Fitting a nanobody to an archaeal PIN domain protein

How does a binder grip a surface that is both oily and acidic? This site on an archaeal PIN domain-containing protein is mostly helical, and it mixes aromatic and aliphatic side chains with aspartates and glutamates. Nonpolar groups gain from being covered, while carboxylates are costly to bury without a polar partner. A nanobody must satisfy both, chiefly through its binding loops, CDR1, CDR2 and CDR3.

Target sequence: MIEFVLDSYAIIEFLKGNKKFEKYFDEGKSVTTKLQMAEVYFNVLRDFGELMAEYDYDSLIGFEHPLSDETIKGAMRKRLELKQKGKDISYADAIGYQLSLDLKAKFITGDNEFRDLENVIFIK

Starting nanobody: EVQLVESGGGLVQPGGSLRLSCAASGYNFRHYSYGWYRQAPGKGREFVAAISRRGITLYADSVKGRFTISRDNSKNTVYLQMNSLRAEDTAVYYCAADLFELAGPLYWGQGTQVTVSS

Predicted complex (target, then binder):
């Protein structure tokens, strides 16, 4: 079943050739959200142009998990809670993290803000 | 895991044509993008062409207009149609499977020899 939720950093590092992330790129086990996909598309568009961004986006579609209203609302409550503890995480990361909690999957991230949180596999 | 077997290589005269095939087996053929790479003796392996899971194609400048990559999802097969062949196209041609072009190939075939000679 779904074991991992990938943040944008994990996807971008894999695109850069970081083989540490290879085992997390299996459509049967790993997902991401449209928000992470948007961040990745922007990164590739900026650095490599539109043709490459379109080409690699085709593969991201296979990893997409739909977002429920409950996940979105839960993510925003979690983001507020973490902000009150001095952590500043993006909307996309909050949603990806909340999705991982909802699916009982691990959130794969390289962002230090998540290092001490439950349900996280931190890889830098 | 994907296993890739190339075929269709051989000896051809300059200006001739060949069609390479890459039979893929294993789970998730439709999940991957596929590409062709080549390696001439004493040189590094170079990119030739790629096709995304939904059919976007990329070509090295040296083969644009002469080579065409395609895929047939019903047969789990990738093709490289090579026209107007030149001596400098002589190489071992490798099929490769990848998830993202930028990340590079995950799986490789064993290669098929193409020789362009008079």
């Amino acid at each position: 079943m779904i074991e991992f939720v990938l943040d944008s950093y994990a996807i971008i590092e894999f695109l850069k050739g970081n083989k540490k992330f290879e085992k997390y790129f299996d459509e049967g086990k790993s997902v991401t959200t449209k928000l992470q996909m948007a961040e990745v598309y922007f990164n590739v568009l900026r650095d490599f142009g539109e043709l490459m961004a379109e080409y690699d986006y085709d593969s991201l579609i296979g990893f997409e998990h739909p977002l429920s209203d409950e996940t979105i609302k839960g993510a925003m409550r979690k983001r507020l809670e973490l902000k009150q503890k001095g952590k500043d995480i993006s909307y996309a990361d909050a949603i990806g993290y909340q999705l991982s909690l909802d699916l009982k999957a691990k959130f794969i991230t390289g962002d230090n803000e998540f290092r001490d949180l439950e349900n996280v596999i931190f890889i830098k | 895991e994907v296993q890739l077997v190339e075929s269709g290589g051989g000896l051809v005269q300059p200006g001739g044509s060949l069609r390479l095939s890459c039979a893929a087996s294993g789970y998730n053929f439709r999940h991957y993008s596929y590409g062709w790479y080549r390696q001439a003796p004493g040189k590094g392996r170079e990119f030739v062409a790629a096709i995304s899971r939904r059919g976007i194609t990329l070509y090295a400048d040296s083969v644009k207009g002469r080579f065409t990559i395609s895929r047939d999802n019903s047969k789990n097969t990738v093709y490289l149609q090579m026209n107007s062949l030149r001596a400098e196209d002589t190489a071992v041609y490798y099929c490769a499977a990848d998830l993202f072009e930028l990340a590079g190939p995950l799986y490789w075939g064993q290669g098929t020899q193409v020789t362009v000679s008079s």

Numbering is sequential along each chain and follows no antibody scheme. Every mutation is in the binder, and each mutant is compared with the parent sequence, meaning the best design so far. Structures and outcomes alike are computed, with each verdict coming from a predicted interface rather than an assay.

Q: What does L102M do in CDR3?

A: The mutant underperforms in silico. Like leucine, methionine lies against the target's Leu15, Val44, Phe48 and Met52 and keeps a backbone hydrogen bond to Asp56. The contacts do not explain the loss, though leucine's compact, branched shape may fit this hydrophobic pocket better.

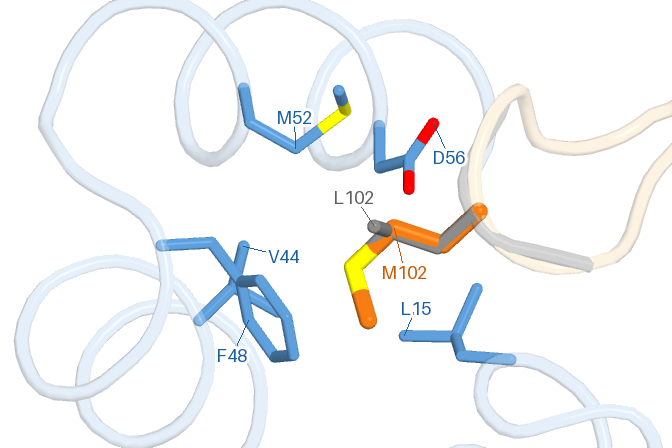
L102M beside target Leu15, Val44, Phe48, Met52 and Asp56, with the old side chain gray, the new one orange and target residues blue. These views use one predicted model apiece and draw its polar contacts as dashes; a bond that most other predictions lack is treated as absent in the text.

Q: In CDR2, does R54K matter?

A: Predicted binding is about the same, so the parent sequence stays. Arginine touches the target's Asp58 and Ile61, while lysine keeps the positive charge but reaches only Asp58. The Ile61 contact seems dispensable.

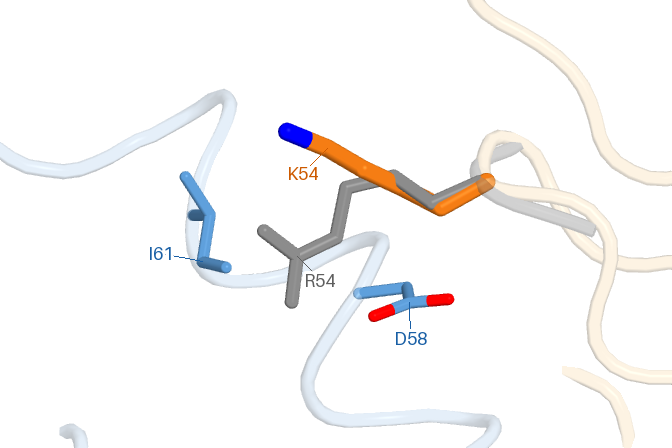
R54K with target Asp58 and Ile61.

Q: How does S52F fare in the same loop?

A: It is far less likely to bind, by the model, which cannot place it reliably on the target. Serine nestles against the target's Tyr55 and Asp58, hydrogen bonding to Asp58 and making a backbone hydrogen bond with Tyr55. A phenyl ring has no hydroxyl to offer and probably lacks room here.

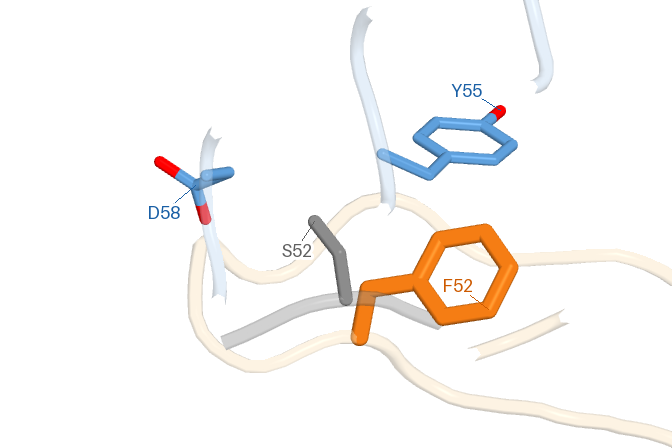
S52F with target Tyr55 and Asp58.

Q: What happens when A50W and R54F enter CDR2 together?

A: The pair underperforms badly in silico and yields no trustworthy complex. In the parent sequence, Ala50 rests on the target's Tyr55, and Arg54 on Asp58 and Ile61. Tryptophan could crowd Tyr55, but this mutant cannot separate the two effects.

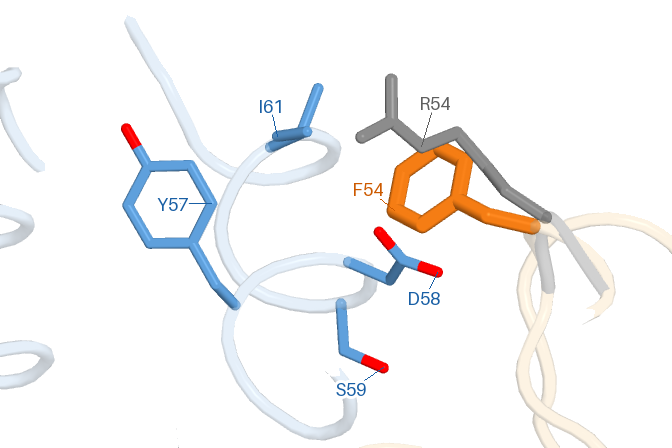
R54F, with the mutant laid onto the parent sequence's pose, near target Tyr57, Asp58, Ser59 and Ile61.

Q: What comes of pairing I51V in CDR2 with L99V in CDR3?

A: The mutant is predicted to bind much more weakly. Binder residue 51 loses its backbone hydrogen bond to the target's Tyr55 and now only grazes it. Residue 99 gives up packing on Phe25 and a backbone hydrogen bond to Ser59, bonding to Tyr55 instead. The binder's Ser33 and Ser52 also lose interactions with Tyr55. Despite some new contacts elsewhere, the interface seems to settle into a poorer arrangement.

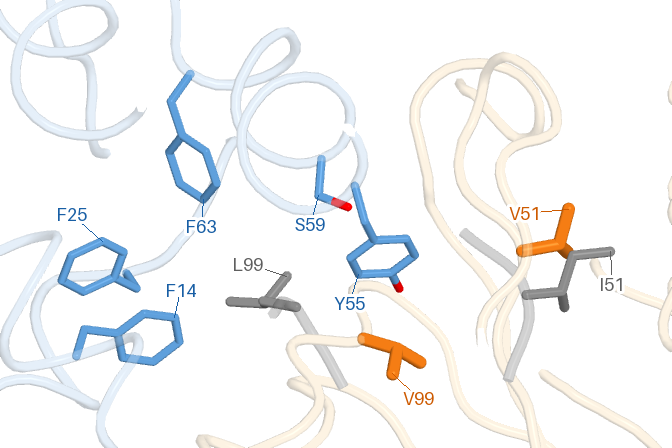
L99V and I51V with target Phe14, Phe25, Tyr55, Ser59 and Phe63.

Q: What is the effect of R54Y?

A: It performs on a par with the parent sequence in silico and is not kept. Tyrosine covers the target's Asp58 and Ile61 and adds a backbone hydrogen bond to Asp58, while the binder's Arg53 stops packing there. Since position 54 accepts a ring, Trp50 is the likelier culprit in the A50W and R54F pair.

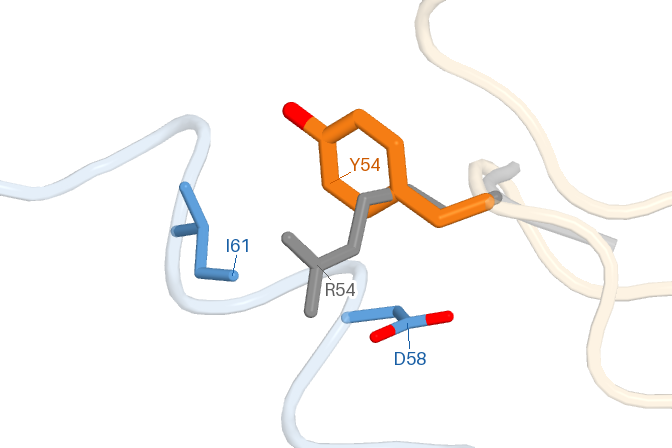
R54Y with target Asp58 and Ile61.

Q: How does the combination of I51F and L99E turn out?

A: By the model, it is much less likely to bind, and no dependable binding position emerges. Glutamate puts a negative charge where leucine meets the target's Phe25, on an already acidic surface. Phenylalanine might also distort CDR2 where Ile51 makes its backbone hydrogen bond to Tyr55. Either or both could be responsible.

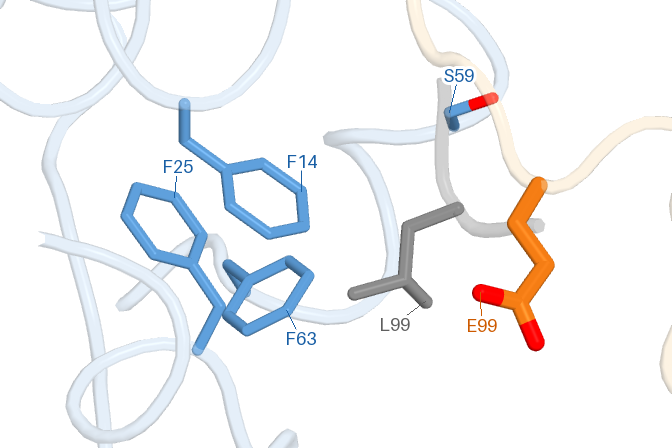
L99E with target Phe14, Phe25, Ser59 and Phe63.

Q: What about the CDR2 neighbours R53K and R54Q?

A: Predicted binding hardly moves, and the parent sequence stands. Where Arg53 simply leans on the target's Asp58, lysine makes a backbone hydrogen bond to it, touches Ser59 and forms a salt bridge with Glu27. Gln54 hydrogen bonds to Asp58 but leaves Ile61. The new polar bonds may only repay the cost of displacing water.

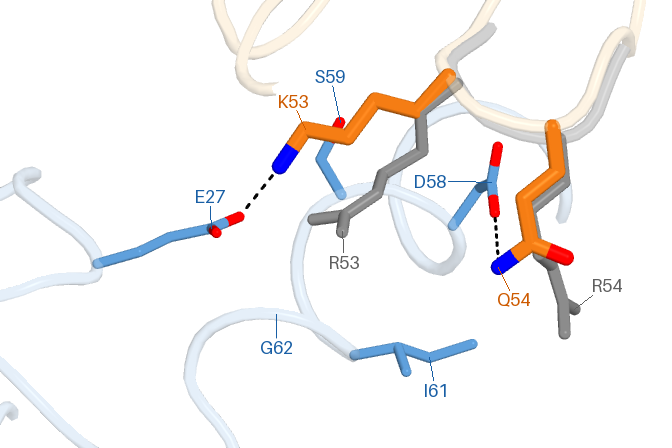
R53K and R54Q with target Glu27, Asp58, Ser59, Ile61 and Gly62.

Q: Where does H31R in CDR1, together with R54S, lead?

A: This mutant outperforms in silico and becomes the parent sequence. Arg31 adds a salt bridge to the target's Glu27, which histidine only touches. Ser54 trades packing on Asp58 and Ile61 for hydrogen bonds to Asp58. The binder's Arg53 also switches to a backbone hydrogen bond with Asp58, and its Phe100 reaches the target's Phe63. Both new residues suit acidic partners, but neither can take sole credit.

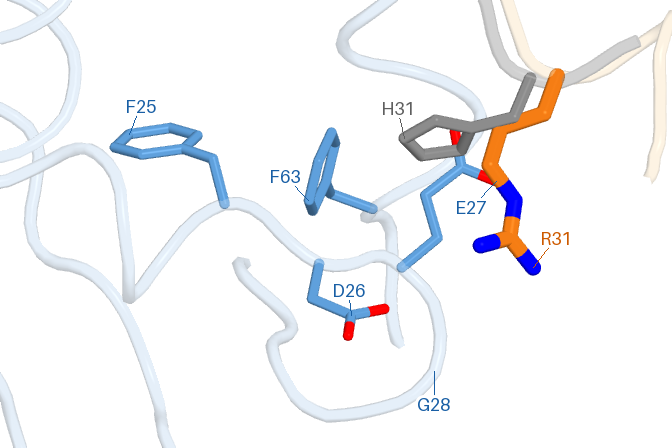
H31R with target Phe25, Asp26, Glu27, Gly28 and Phe63.

Q: What does I51V do by itself?

A: The mutant is about as likely to bind, by the model, and is not adopted. Valine preserves the backbone hydrogen bond to the target's Tyr55. This points to L99V as the trouble in the earlier valine pair, although the parent sequence has since changed.

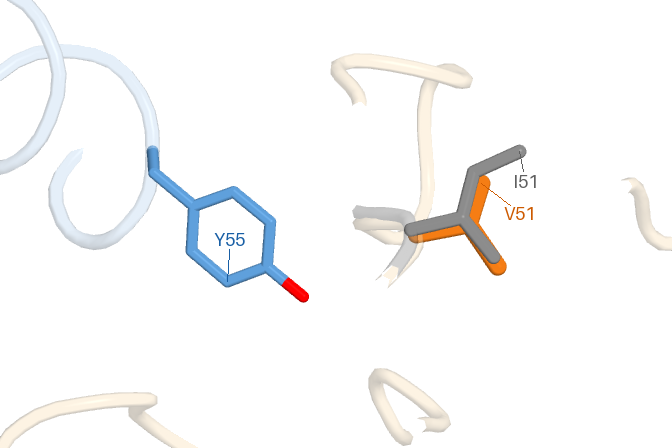
I51V with target Tyr55.

Q: Back in CDR3, how does L102F compare?

A: It is predicted to bind far more weakly. The ring still meets the target's Phe48 and Met52 but loses leucine's contacts with Leu15 and Val44 and the backbone hydrogen bond to Asp56. Farther off, the binder's Arg31 lets go of Glu27, and Ile51 loses its bond to Tyr55. The ring probably cannot seat in the pocket and shifts the whole nanobody.

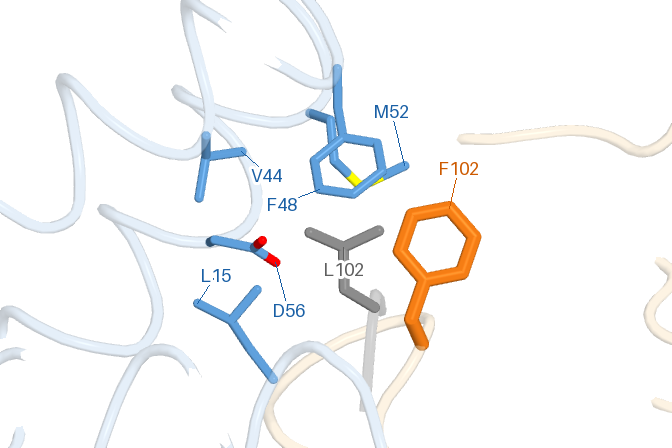
L102F with target Leu15, Val44, Phe48, Met52 and Asp56.

Q: What follows from S33I in CDR1?

A: The mutant underperforms by a wide margin in silico. Isoleucine touches the target's Tyr55 as serine does, but the binder's Ala50 loses contact with that ring. The bulkier side chain may wedge Tyr55 out of a snug fit.

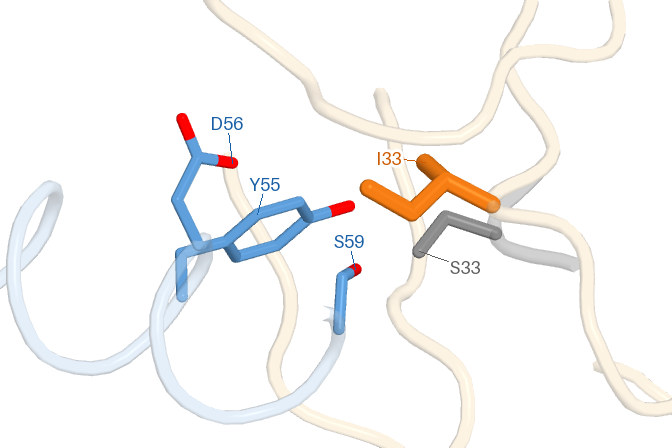
S33I with target Tyr55, Asp56 and Ser59.

Q: How does L58F play out in CDR2?

A: Predicted binding is much weaker. Leucine lies against the target's Leu51 and Tyr55, whereas phenylalanine touches Leu51 and Met52. Leaving Tyr55 is a plausible cause, and a new hydrogen bond from the binder's Arg53 to the backbone of target Asp58 does not compensate.

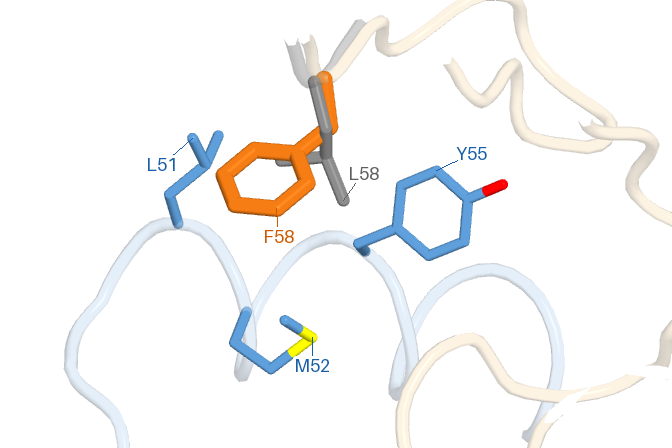
L58F with target Leu51, Met52 and Tyr55.

Q: And E101F in CDR3?

A: It is more likely to bind, by the model, and is carried forward as the parent sequence. Both residues pack against the target's Met52 and Tyr55 and make a backbone hydrogen bond to Asp56. With the partners unchanged, the explanation is probably chemical: a nonpolar ring suits methionine and tyrosine, and it removes a negative charge near Asp56.

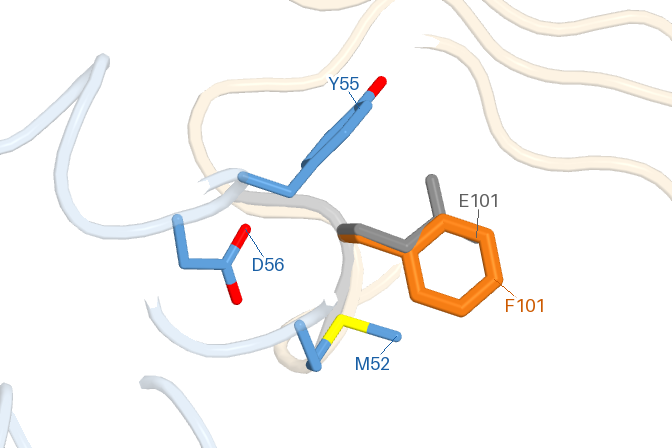
E101F with target Met52, Tyr55 and Asp56.

Q: What if A50M and F101M are made together?

A: The mutant falls far behind the parent sequence in silico. Both methionines keep their predecessors' partners: the target's Tyr55 for position 50, and Met52, Tyr55 and Asp56 for 101. However, the binder's Ser52 loses its backbone hydrogen bond to Tyr55 and its packing on Asp58, and Arg31 loses the salt bridge it now makes with Asp26. Crowding at 50, loss of the ring at 101, or both could be the cause.

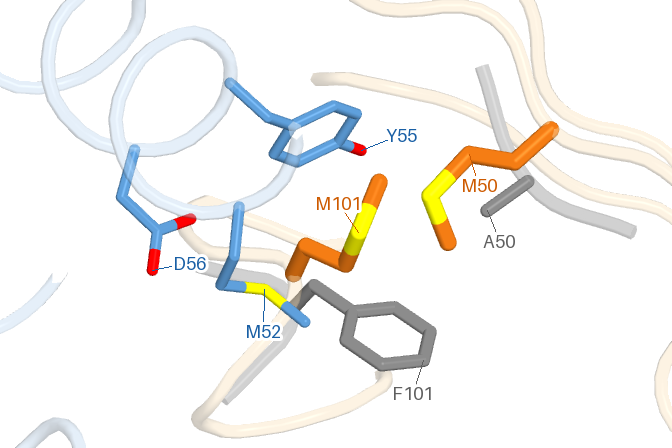
F101M and A50M with target Met52, Tyr55 and Asp56.

Q: Near the end of CDR3, what does L106R change?

A: Predicted binding stays level, so leucine remains. Arginine exchanges packing against the target's Glu22 for a hydrogen bond to the backbone of Phe25. This position appears to be a tolerant edge of the interface.

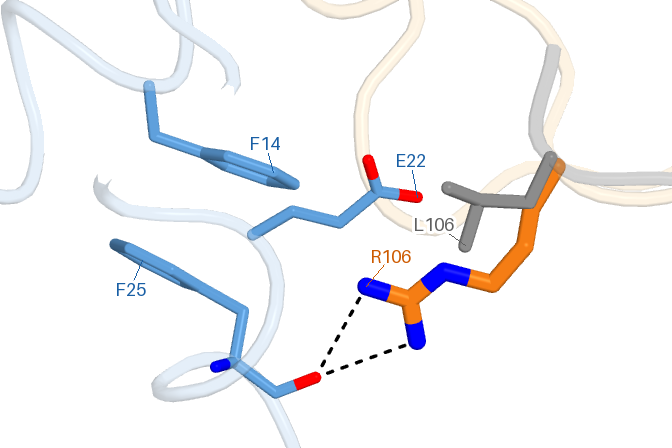
L106R with target Phe14, Glu22 and Phe25.

Q: What is the outcome of S52T?

A: The mutant is predicted to bind more weakly. Threonine keeps serine's packing on the target's Tyr55 and Asp58 and its hydrogen bond to Asp58, but loses the backbone hydrogen bond with Tyr55. The binder's Arg53 also loses its backbone bond to Asp58, and Arg31 its salt bridge with Asp26. Together with S52F, this suggests there is no room for even an extra methyl group.

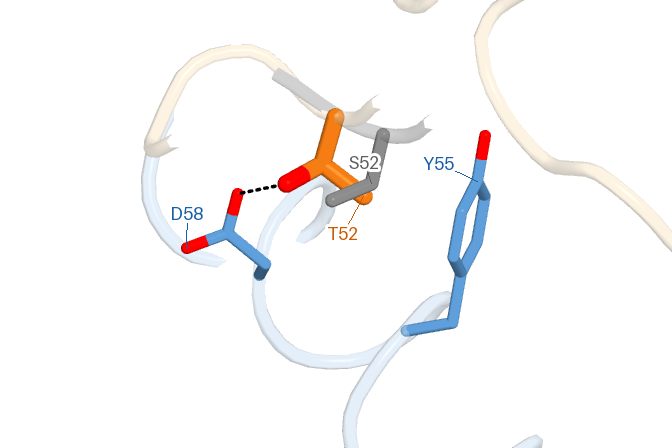
S52T with target Tyr55 and Asp58.

Q: What does restoring histidine with R31H do?

A: It roughly matches the parent sequence in silico, and arginine is retained. Histidine still touches the target's Glu27 but forms no salt bridge with Asp26. That bridge therefore seems worth little here, and the earlier gain may owe more to R54S, which is never tested alone.

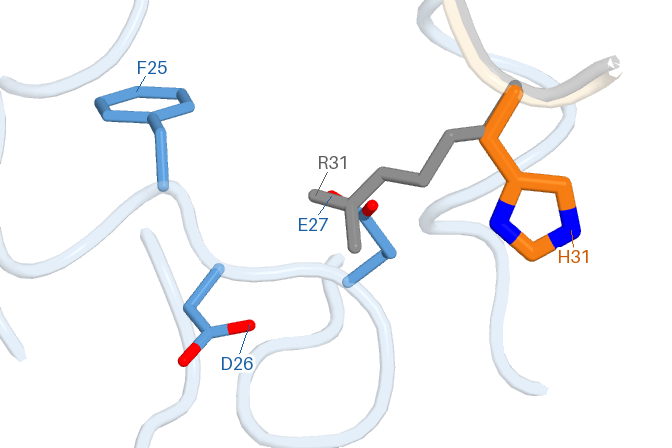
R31H with target Phe25, Asp26 and Glu27.

The best design overall carries H31R, R54S and E101F. It is far more likely to bind than the starting nanobody, by the model, and its interface is predicted with confidence.

Final nanobody: EVQLVESGGGLVQPGGSLRLSCAASGYNFRRYSYGWYRQAPGKGREFVAAISRSGITLYADSVKGRFTISRDNSKNTVYLQMNSLRAEDTAVYYCAADLFFLAGPLYWGQGTQVTVSS

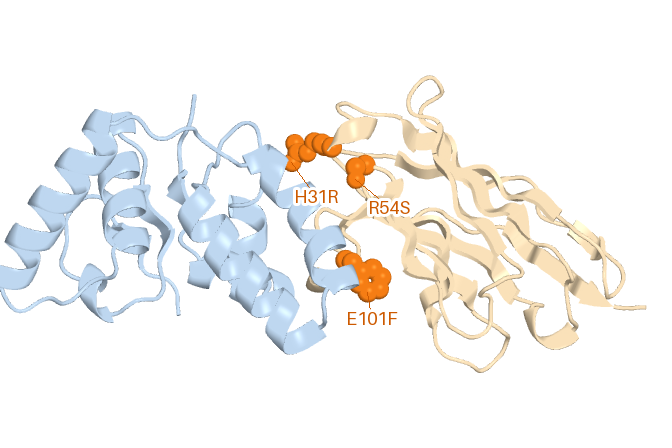
The whole final complex, with the target pale blue, the binder pale orange and side chains that differ from the start as orange spheres.

So what does this target want? The predictions favor a hydrophobic CDR3 with well-matched shapes: leucine at 102 for the pocket of target Leu15, Val44, Phe48 and Met52, and phenylalanine rather than glutamate at 101, against Met52 and Tyr55. The binder's Leu99 on target Phe25 also looks worth keeping. Its Phe100 lies among target Phe14, Leu15, Phe25, Leu60 and Phe63 and appears central, though it is never mutated.

Around the target's Tyr55, the predictions favor small binder residues, namely Ser33, Ser52 and probably Ala50, with leucine at 58. Beside the target's Asp58, the best design offers hydrogen bonds from binder positions 52 to 54. Positions 31, 53, 54 and 106 tolerate the alternatives tried, and added salt bridges bring no reliable predicted gain. The changes to avoid are extra bulk at 33, 52 and probably 50, a ring at 58 or 102, and any substitution that disturbs the backbone hydrogen bonds to the target's Tyr55 and Asp56.